Side-chain changes in a minibinder against the transcriptional regulator SlyA

The starting design is a 64-residue, three-helix minibinder modelled against SlyA from Planctomycetaceae, possibly a single domain of that protein. Every structure and binding effect described here comes from computation, not measurement.

Target sequence: MSVDIQHDFEESIGYWVTISALAFRKALNEDLAPHGITFRQSQVLGWLVLEGELSQSELAARMEVEAPTLAGLISRMEAAGLVARHSCPNDGRRKIIRIEEAAKPVWEKIAECARRLRAAATTGLSEEQVRQLLDWLRVVHENLSQRSLAVSDSV

Starting binder sequence: MRSLLSLSEDADYELYAVLKMMGRASRNGGSDRDREAVYRRIEKALKKMDPDDREVFLDWLEYF

Computed backbone of the complex, before any changes:
Amino acid sequence: MSVDIQHDFEESIGYWVTISALAFRKALNEDLAPHGITFRQSQVLGWLVLEGELSQSELAARMEVEAPTLAGLISRMEAAGLVARHSCPNDGRRKIIRIEEAAKPVWEKIAECARRLRAAATTGLSEEQVRQLLDWLRVVHENLSQRSLAVSDSV
Amino acid sequence: MRSLLSLSEDADYELYAVLKMMGRASRNGGSDRDREAVYRRIEKALKKMDPDDREVFLDWLEYF
């Protein structure tokens, strides 16, 4: 084991971004659980609300989950009437996934829980401080995304 | 390094728990007791972790 505990982890923006993201995922999953909704289901619905419809492969890529894991999740959501799946006319192996009308109240619950958690996460910060934090995080994200894009373009 | 989102929910929880222990240990000056506790927690997590998750989990720990 090569982890150096004496390293100043708490001086890193990477540490705080990572642990905060994990804390948010855990809190949202806990808030959604009484409603029978998992975090992974909320990711599916969120991407479909944003983009309308996606193939299973496109959705798996956005969620960064393995294809068998997504297939099982989509089957359960389809059985619950939350999404519909059908074959692409030009490629019978390509499945197109759409959100169903029955999922709209579910998505509204997810959105409400997420709004509440966002407000709780910034308790103790003024509106100005929240805006400044968002600006700083956007700069960090842009800097890191430019590194990823540059690598991708060079390949 | 693969994305944090590629971890299963169980592995996410394990990473969260370990990172919190590492931060606490660092705040306390990295005593031998704290280091041992972190290593034991990592070993416990790896024993029950799916092989695909292990690589991502360890990559993130080494990143810090």

The binder's first helix lies along the target helix bearing Tyr15, Ile19, Leu22 and Lys26, and forms salt bridges with target Arg25 and Glu10. Its second helix meets the target's N-terminal segment, its opening loop reaches target Arg40 and Glu64, and its last residues touch target Thr18. Each candidate changes the incumbent, the best binder so far, and is compared with it.

Combining p.Tyr13Asp, p.Tyr16Trp and p.Gly29Leu is expected to lower affinity for the target. In the incumbent, Tyr16 rests against target Ile19, Leu22, Ala23 and Lys26, Tyr13 also meets that lysine, and Gly29 has no consistent partner. The candidate yields no reliable bound structure, so the loss cannot be traced to one change.

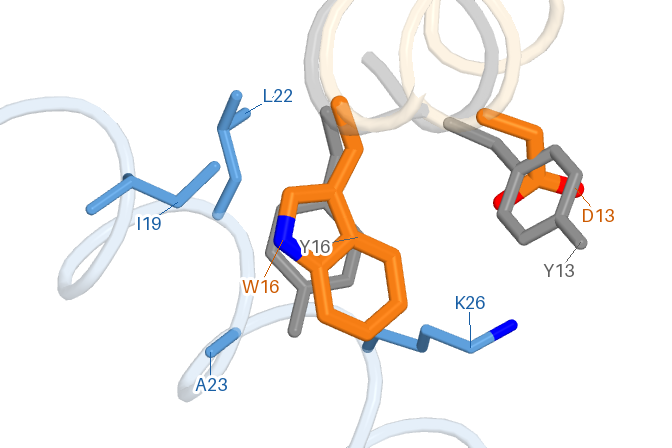
Changes p.Tyr16Trp and p.Tyr13Asp beside target Ile19, Leu22, Ala23 and Lys26, with old side chains gray, new ones orange and target residues blue. Here and below, any dashes link polar atoms that lie close in one sampled model; the description keeps to bonds found in a majority of the models.

With p.Leu5Glu and p.Tyr16Val, the binder's hold is predicted to loosen. Binder Leu5 touches target Glu64 and makes a backbone hydrogen bond to target Arg40. A glutamate here might be repelled by Glu64, and valine offers the target helix less surface than tyrosine, but the placement is too uncertain to check either idea.

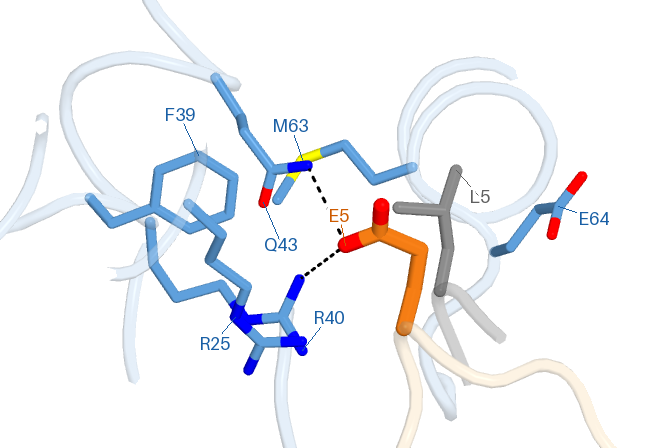
Change p.Leu5Glu among target Arg25, Phe39, Arg40, Gln43 and Glu64.

After p.Leu4Ile, computed affinity is about the same. The leucine only grazes target Thr18, Leu22 and Arg25, whereas isoleucine settles against Leu22, with a backbone hydrogen bond to Arg25. These contacts bring no evident gain, and Leu4 stays.

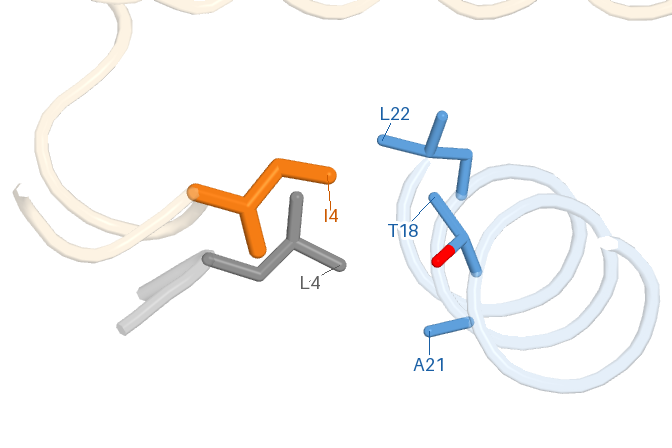
Change p.Leu4Ile near target Thr18, Ala21 and Leu22.

The predicted effect of p.Leu4Asn, p.Glu9Asn and p.Met22Tyr is to weaken binding. Binder Leu4 and Glu9 touch the target lightly, while Met22 lies against target Val3 and Phe9. A rigid ring may fit there less easily than flexible methionine, although no dependable model of the complex emerges to confirm it.

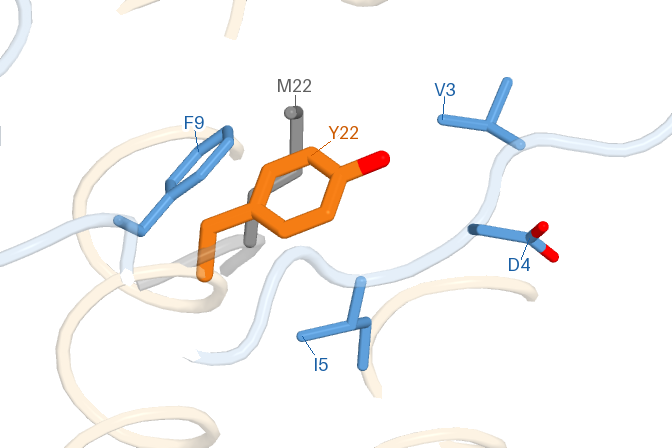
Change p.Met22Tyr beside target Val3, Ile5 and Phe9.

For the candidate with p.Tyr16Gly and p.Glu62Asp, binding is expected to decrease, and its position on the target is unresolved. Glycine removes the ring that covers target Ile19 through Lys26 and tends to destabilize helices. It is a likelier cause than shortening binder Glu62, which only brushes target Ser2, but the two are not separated.

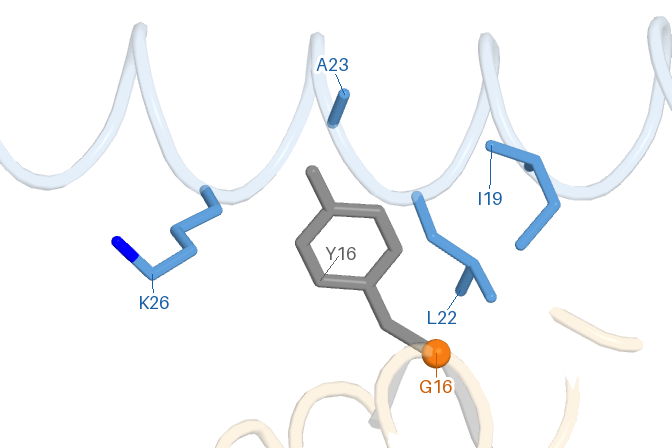
Change p.Tyr16Gly facing target Ile19, Leu22, Ala23 and Lys26.

Change p.Ser26Val is a probable impairment in the prediction. Binder Ser26 hydrogen bonds to the backbone of target His7. Valine has no hydroxyl and branches close to the main chain, so it may both forfeit that bond and crowd the target loop. No trustworthy binding arrangement remains.

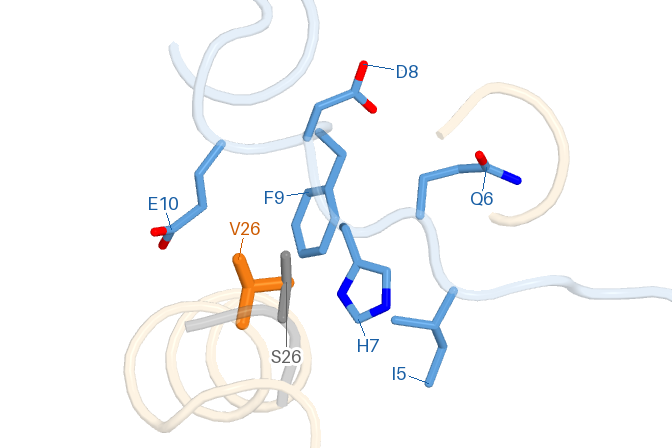
Change p.Ser26Val against the target loop from Ile5 to Glu10.

Together, p.Leu5Phe, p.Tyr16Glu and p.Tyr39Asp are expected to leave affinity intact. Binder Phe5 meets target Arg25 and Phe39 instead of Glu64. Glu16 gives up target Ile19 but keeps Leu22 and Ala23 and forms a salt bridge with Lys26. Asp39 retains the hydrogen bond to the backbone of target Val3 and adds one to Ser2. Binder Ser26 loses its bond to target His7. Gains and losses may cancel, and position 16 evidently need not be aromatic in this combination. The incumbent stays.

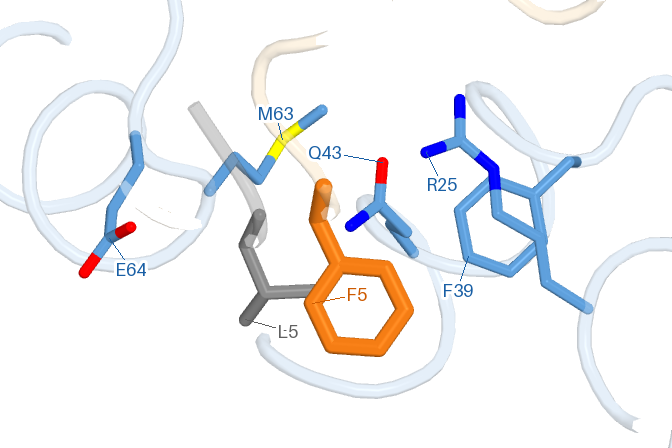
Change p.Leu5Phe near target Arg25, Phe39, Gln43 and Glu64.

With p.Gly29Ser and p.Arg35Ile present, the modelled grip holds steady. Binder Ile35 contacts target Ile5 as the arginine did, suggesting that a hydrocarbon surface suffices, and Ser29 just reaches target His7. Binder Ser26 trades its hydrogen bond for contact with target Phe9. Neither change is kept.

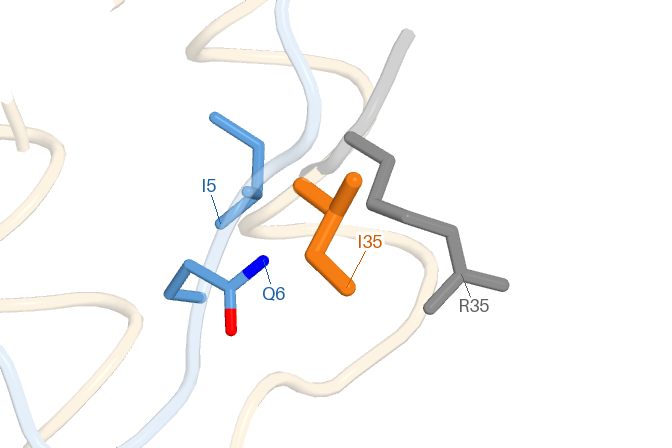
Change p.Arg35Ile beside target Ile5 and Gln6.

After p.Leu4Asn, p.Tyr13Leu and p.Arg35Tyr, predicted affinity is little altered. Binder Tyr35 extends from target Ile5 to His7 and Phe9, Leu13 still meets target Lys26, and Asn4 remains peripheral. The binder shifts, however, and its Ser3 and Leu5 let go of target Glu64, perhaps offsetting the added contact. The incumbent is retained.

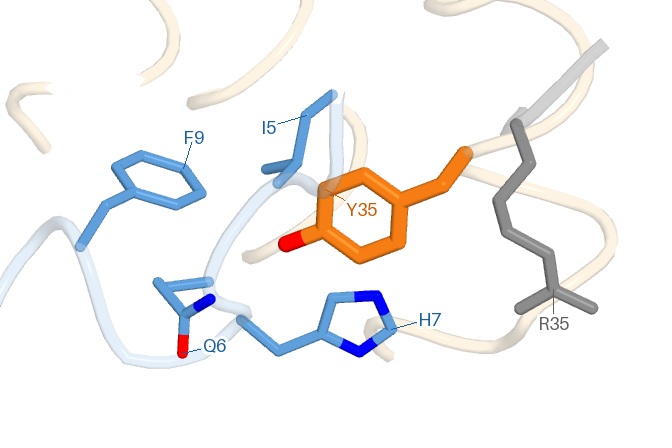
Change p.Arg35Tyr alongside target Ile5, His7 and Phe9.

In the computation, p.Leu19Trp with p.Ser26Gln weakens binding and leaves no credible complex. Binder Leu19 has a backbone hydrogen bond to target Tyr15, and Ser26 bonds to the target's main chain at His7. Both replacements are larger, so either could crowd a close fit.

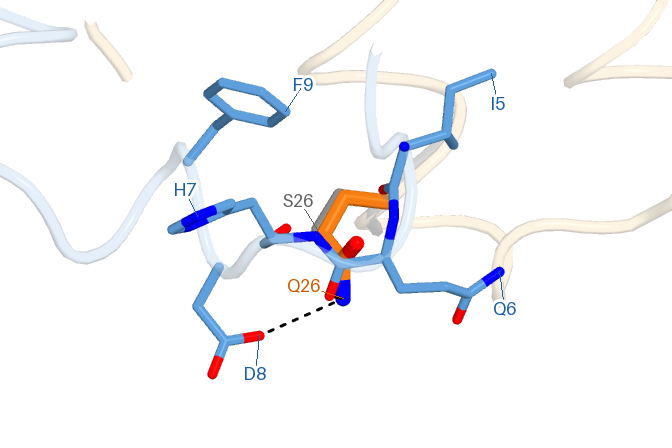
Change p.Ser26Gln next to target Ile5, His7 and Phe9.

With p.Gly23Arg, binding is expected to increase. The glycine scarcely reaches target Glu10 and Tyr15. Arginine lays its long side chain against target Phe9, Tyr15 and Trp16 and forms a salt bridge with Glu10, apparently filling a vacant aromatic site with an acidic edge. Binder Leu19 also gains contact with target Ile19, and Ser26 adds a hydrogen bond to the backbone of target Ile5. This candidate becomes the incumbent.

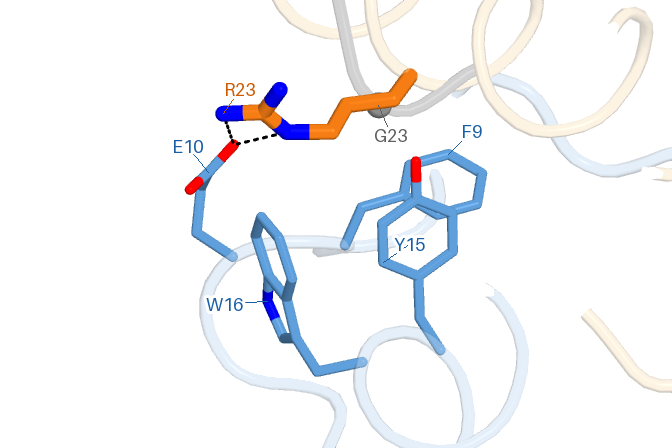
Change p.Gly23Arg among target Phe9, Glu10, Tyr15 and Trp16.

The set p.Leu15Val, p.Gly30Glu and p.Leu58Phe is a probable setback for modelled binding. Binder Leu15 contacts target Leu22, Gly30 skims target Ile5 and Gln6, and Leu58 meets target Met1. Shorter reach, a stiffer loop or extra bulk could each be responsible, and with the docking uncertain they cannot be distinguished.

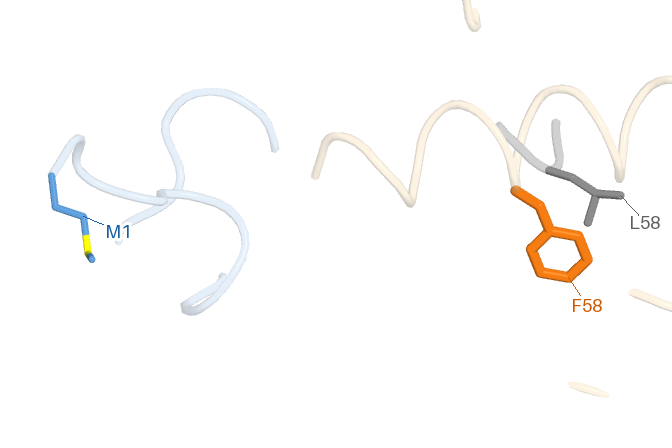
Change p.Leu58Phe beside target Met1.

Change p.Leu5Tyr is expected to preserve affinity. Like phenylalanine earlier, the ring reaches target Arg25 and Phe39 while the backbone bond to Arg40 persists. The site seems to admit an aromatic residue without rewarding it, and Leu5 remains.

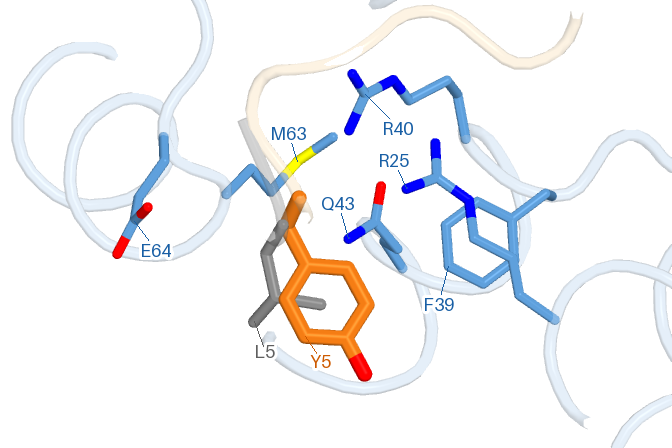
Change p.Leu5Tyr near target Arg25, Phe39, Arg40 and Glu64.

With p.Leu61Tyr, the binder's hold is predicted to slacken. The leucine has no regular target contact, and tyrosine merely brushes target Met1, Ser2 and Val3. Binder Val38 gains target Val3, but Ile42 loses target Met1 and Trp60 loses target Thr18, suggesting that the larger ring disturbs neighbouring packing.

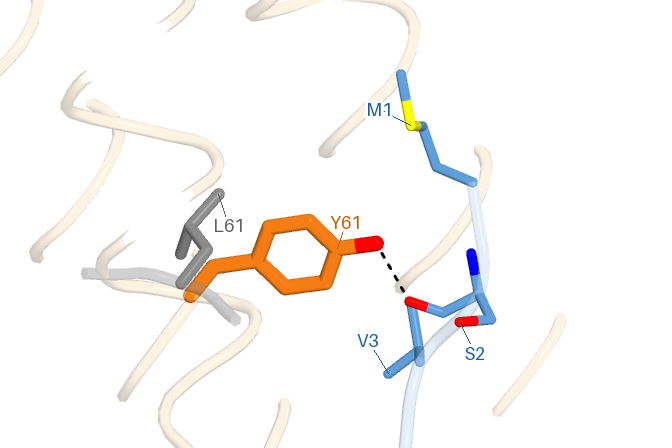
Change p.Leu61Tyr beside target Met1, Ser2 and Val3.

After p.Leu19Ala, computed affinity is lower, and the binder has no well-defined placement. Its Leu19 lies against target Ile19, and alanine probably leaves a gap in this hydrophobic patch. Given the earlier candidate containing tryptophan here, a medium-sized side chain may fit best.

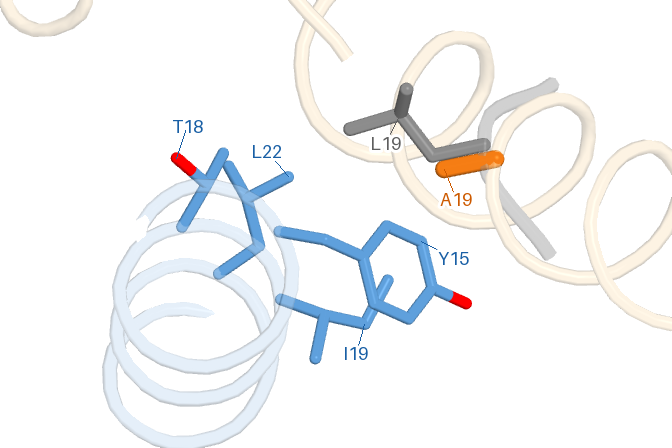
Change p.Leu19Ala facing target Tyr15, Thr18, Ile19 and Leu22.

Change p.Ser26Asn leaves predicted binding essentially as it is. Asparagine keeps the hydrogen bonds to the backbone of target Ile5 and His7 and the contact with Phe9, and adds packing against Ile5. A short polar side chain appears to suit this spot, unlike valine or, less certainly, glutamine. Ser26 is kept.

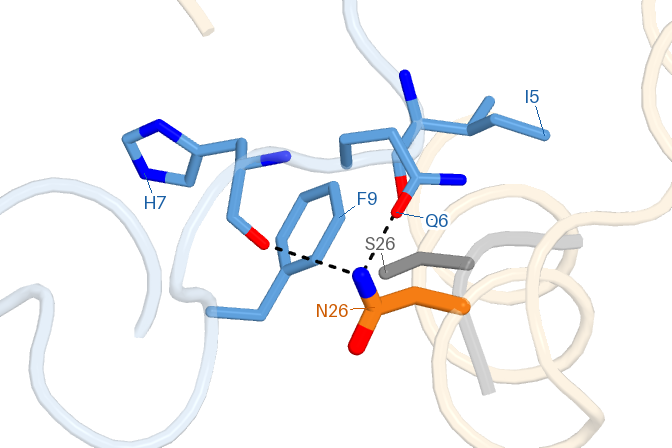
Change p.Ser26Asn next to target Ile5, His7 and Phe9.

For the candidate with p.Glu9Ser and p.Asp12Ala, binding is expected to increase greatly. Binder Ala12 still touches target Arg25 but gives up the aspartate's salt bridge and its contact with target Leu22. Position 9 stays in light contact near target Asn29. Binder Leu4 now meets target Thr18, and Tyr13 hydrogen bonds to Asn29. Smaller, uncharged residues may let the helix seat better, though the contacts do not fully explain so large a gain. Both changes enter the incumbent, with neither individually credited.

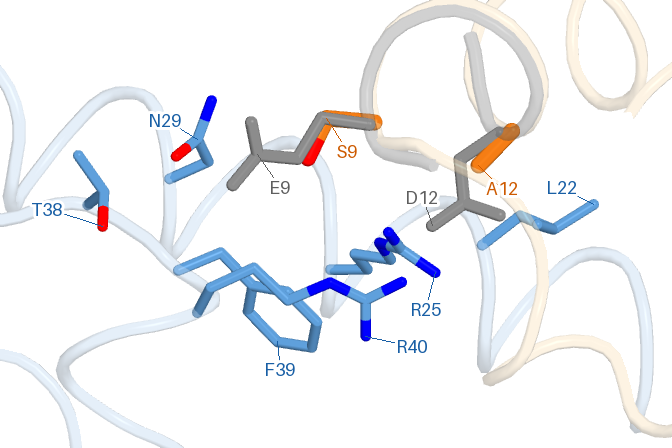
Changes p.Glu9Ser and p.Asp12Ala near target Leu22, Arg25, Asn29 and Phe39.

Combining p.Leu5Glu, p.Ala12Leu and p.Arg23Glu is a probable severe impairment in the model. Binder Glu23 loses contact with target Trp16 and puts a negative charge near target Glu10, where arginine made a salt bridge. Glu5 exchanges contact with target Glu64 for a hydrogen bond to Gln43, Leu12 adds target Leu22, and Leu4 leaves target Thr18. Charge repulsion at position 23 is a plausible cause, but it is not isolated.

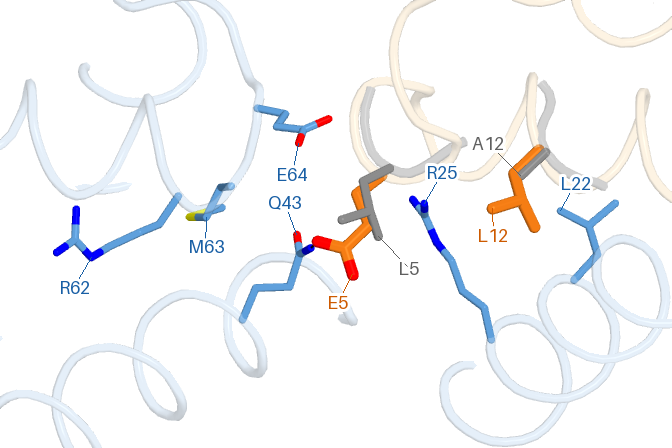
Changes p.Leu5Glu and p.Ala12Leu near target Leu22, Arg25, Gln43 and Glu64.

The combination p.Tyr13Asn, p.Tyr39Glu and p.Tyr63Ala is expected to raise affinity. Binder Glu39 keeps the hydrogen bond to the backbone of target Val3 and now also touches Met1. Asn13 retains target Lys26 but loses Asn29, and position 63 has no stable target contact before or after. Binder Gly30 gains a backbone bond to target Gln6. A better fit around the target's N-terminus may explain the result, and all three changes are adopted.

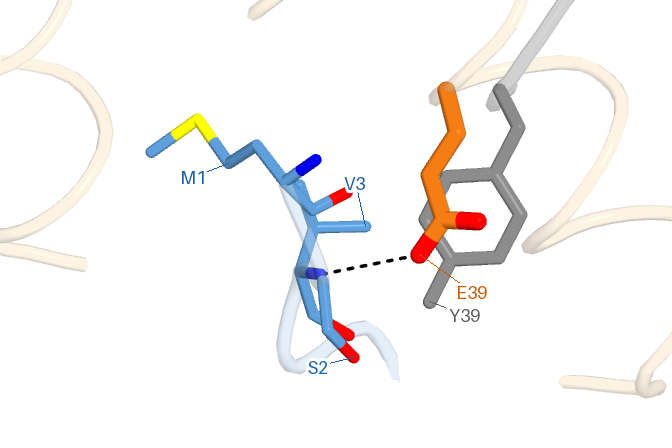
Change p.Tyr39Glu beside target Met1, Ser2 and Val3.

This candidate is the best overall, with a confidently modelled interface and far better predicted binding than the start. It carries p.Glu9Ser, p.Asp12Ala, p.Tyr13Asn, p.Gly23Arg, p.Tyr39Glu and p.Tyr63Ala.

Final binder sequence: MRSLLSLSSDAANELYAVLKMMRRASRNGGSDRDREAVERRIEKALKKMDPDDREVFLDWLEAF

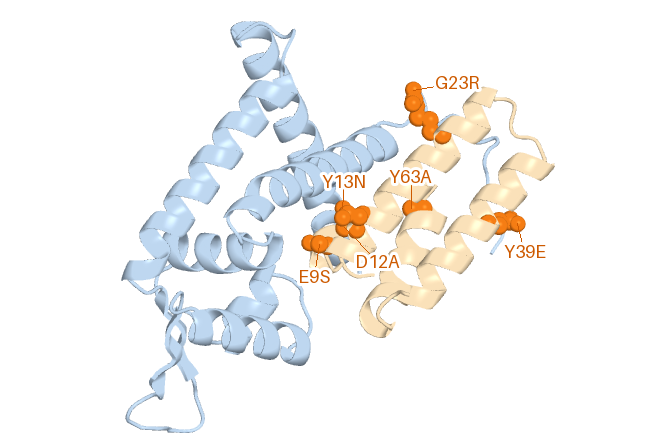
The final complex, with the target pale blue, the binder pale orange and side chains that differ from the start as orange spheres.

The predictions favor a binder that covers the target helix from Tyr15 to Lys26 while holding the target's N-terminal segment. On the binder, they favor arginine at 23, matched to target Glu10 and its aromatic neighbours, leucine at 19 against target Ile19, and a short hydrogen-bonding serine or asparagine at 26. Small, uncharged residues at 9 and 12 are favored as a pair near target Arg25. Position 16 appears to suit a side chain that reaches target Leu22, Ala23 and Lys26, as tyrosine and glutamate do, and position 39 one that bonds to the backbone of target Val3. The binder's opening loop engages target Arg25 and Arg40 largely through its backbone, which may explain its tolerance at positions 4 and 5.

The predictions disfavor alanine at binder position 19, valine at 26 and tyrosine at 61. Glutamate at 5 or 23, and tryptophan, valine or glycine at 16, also appear worth avoiding, although they occur only alongside other changes.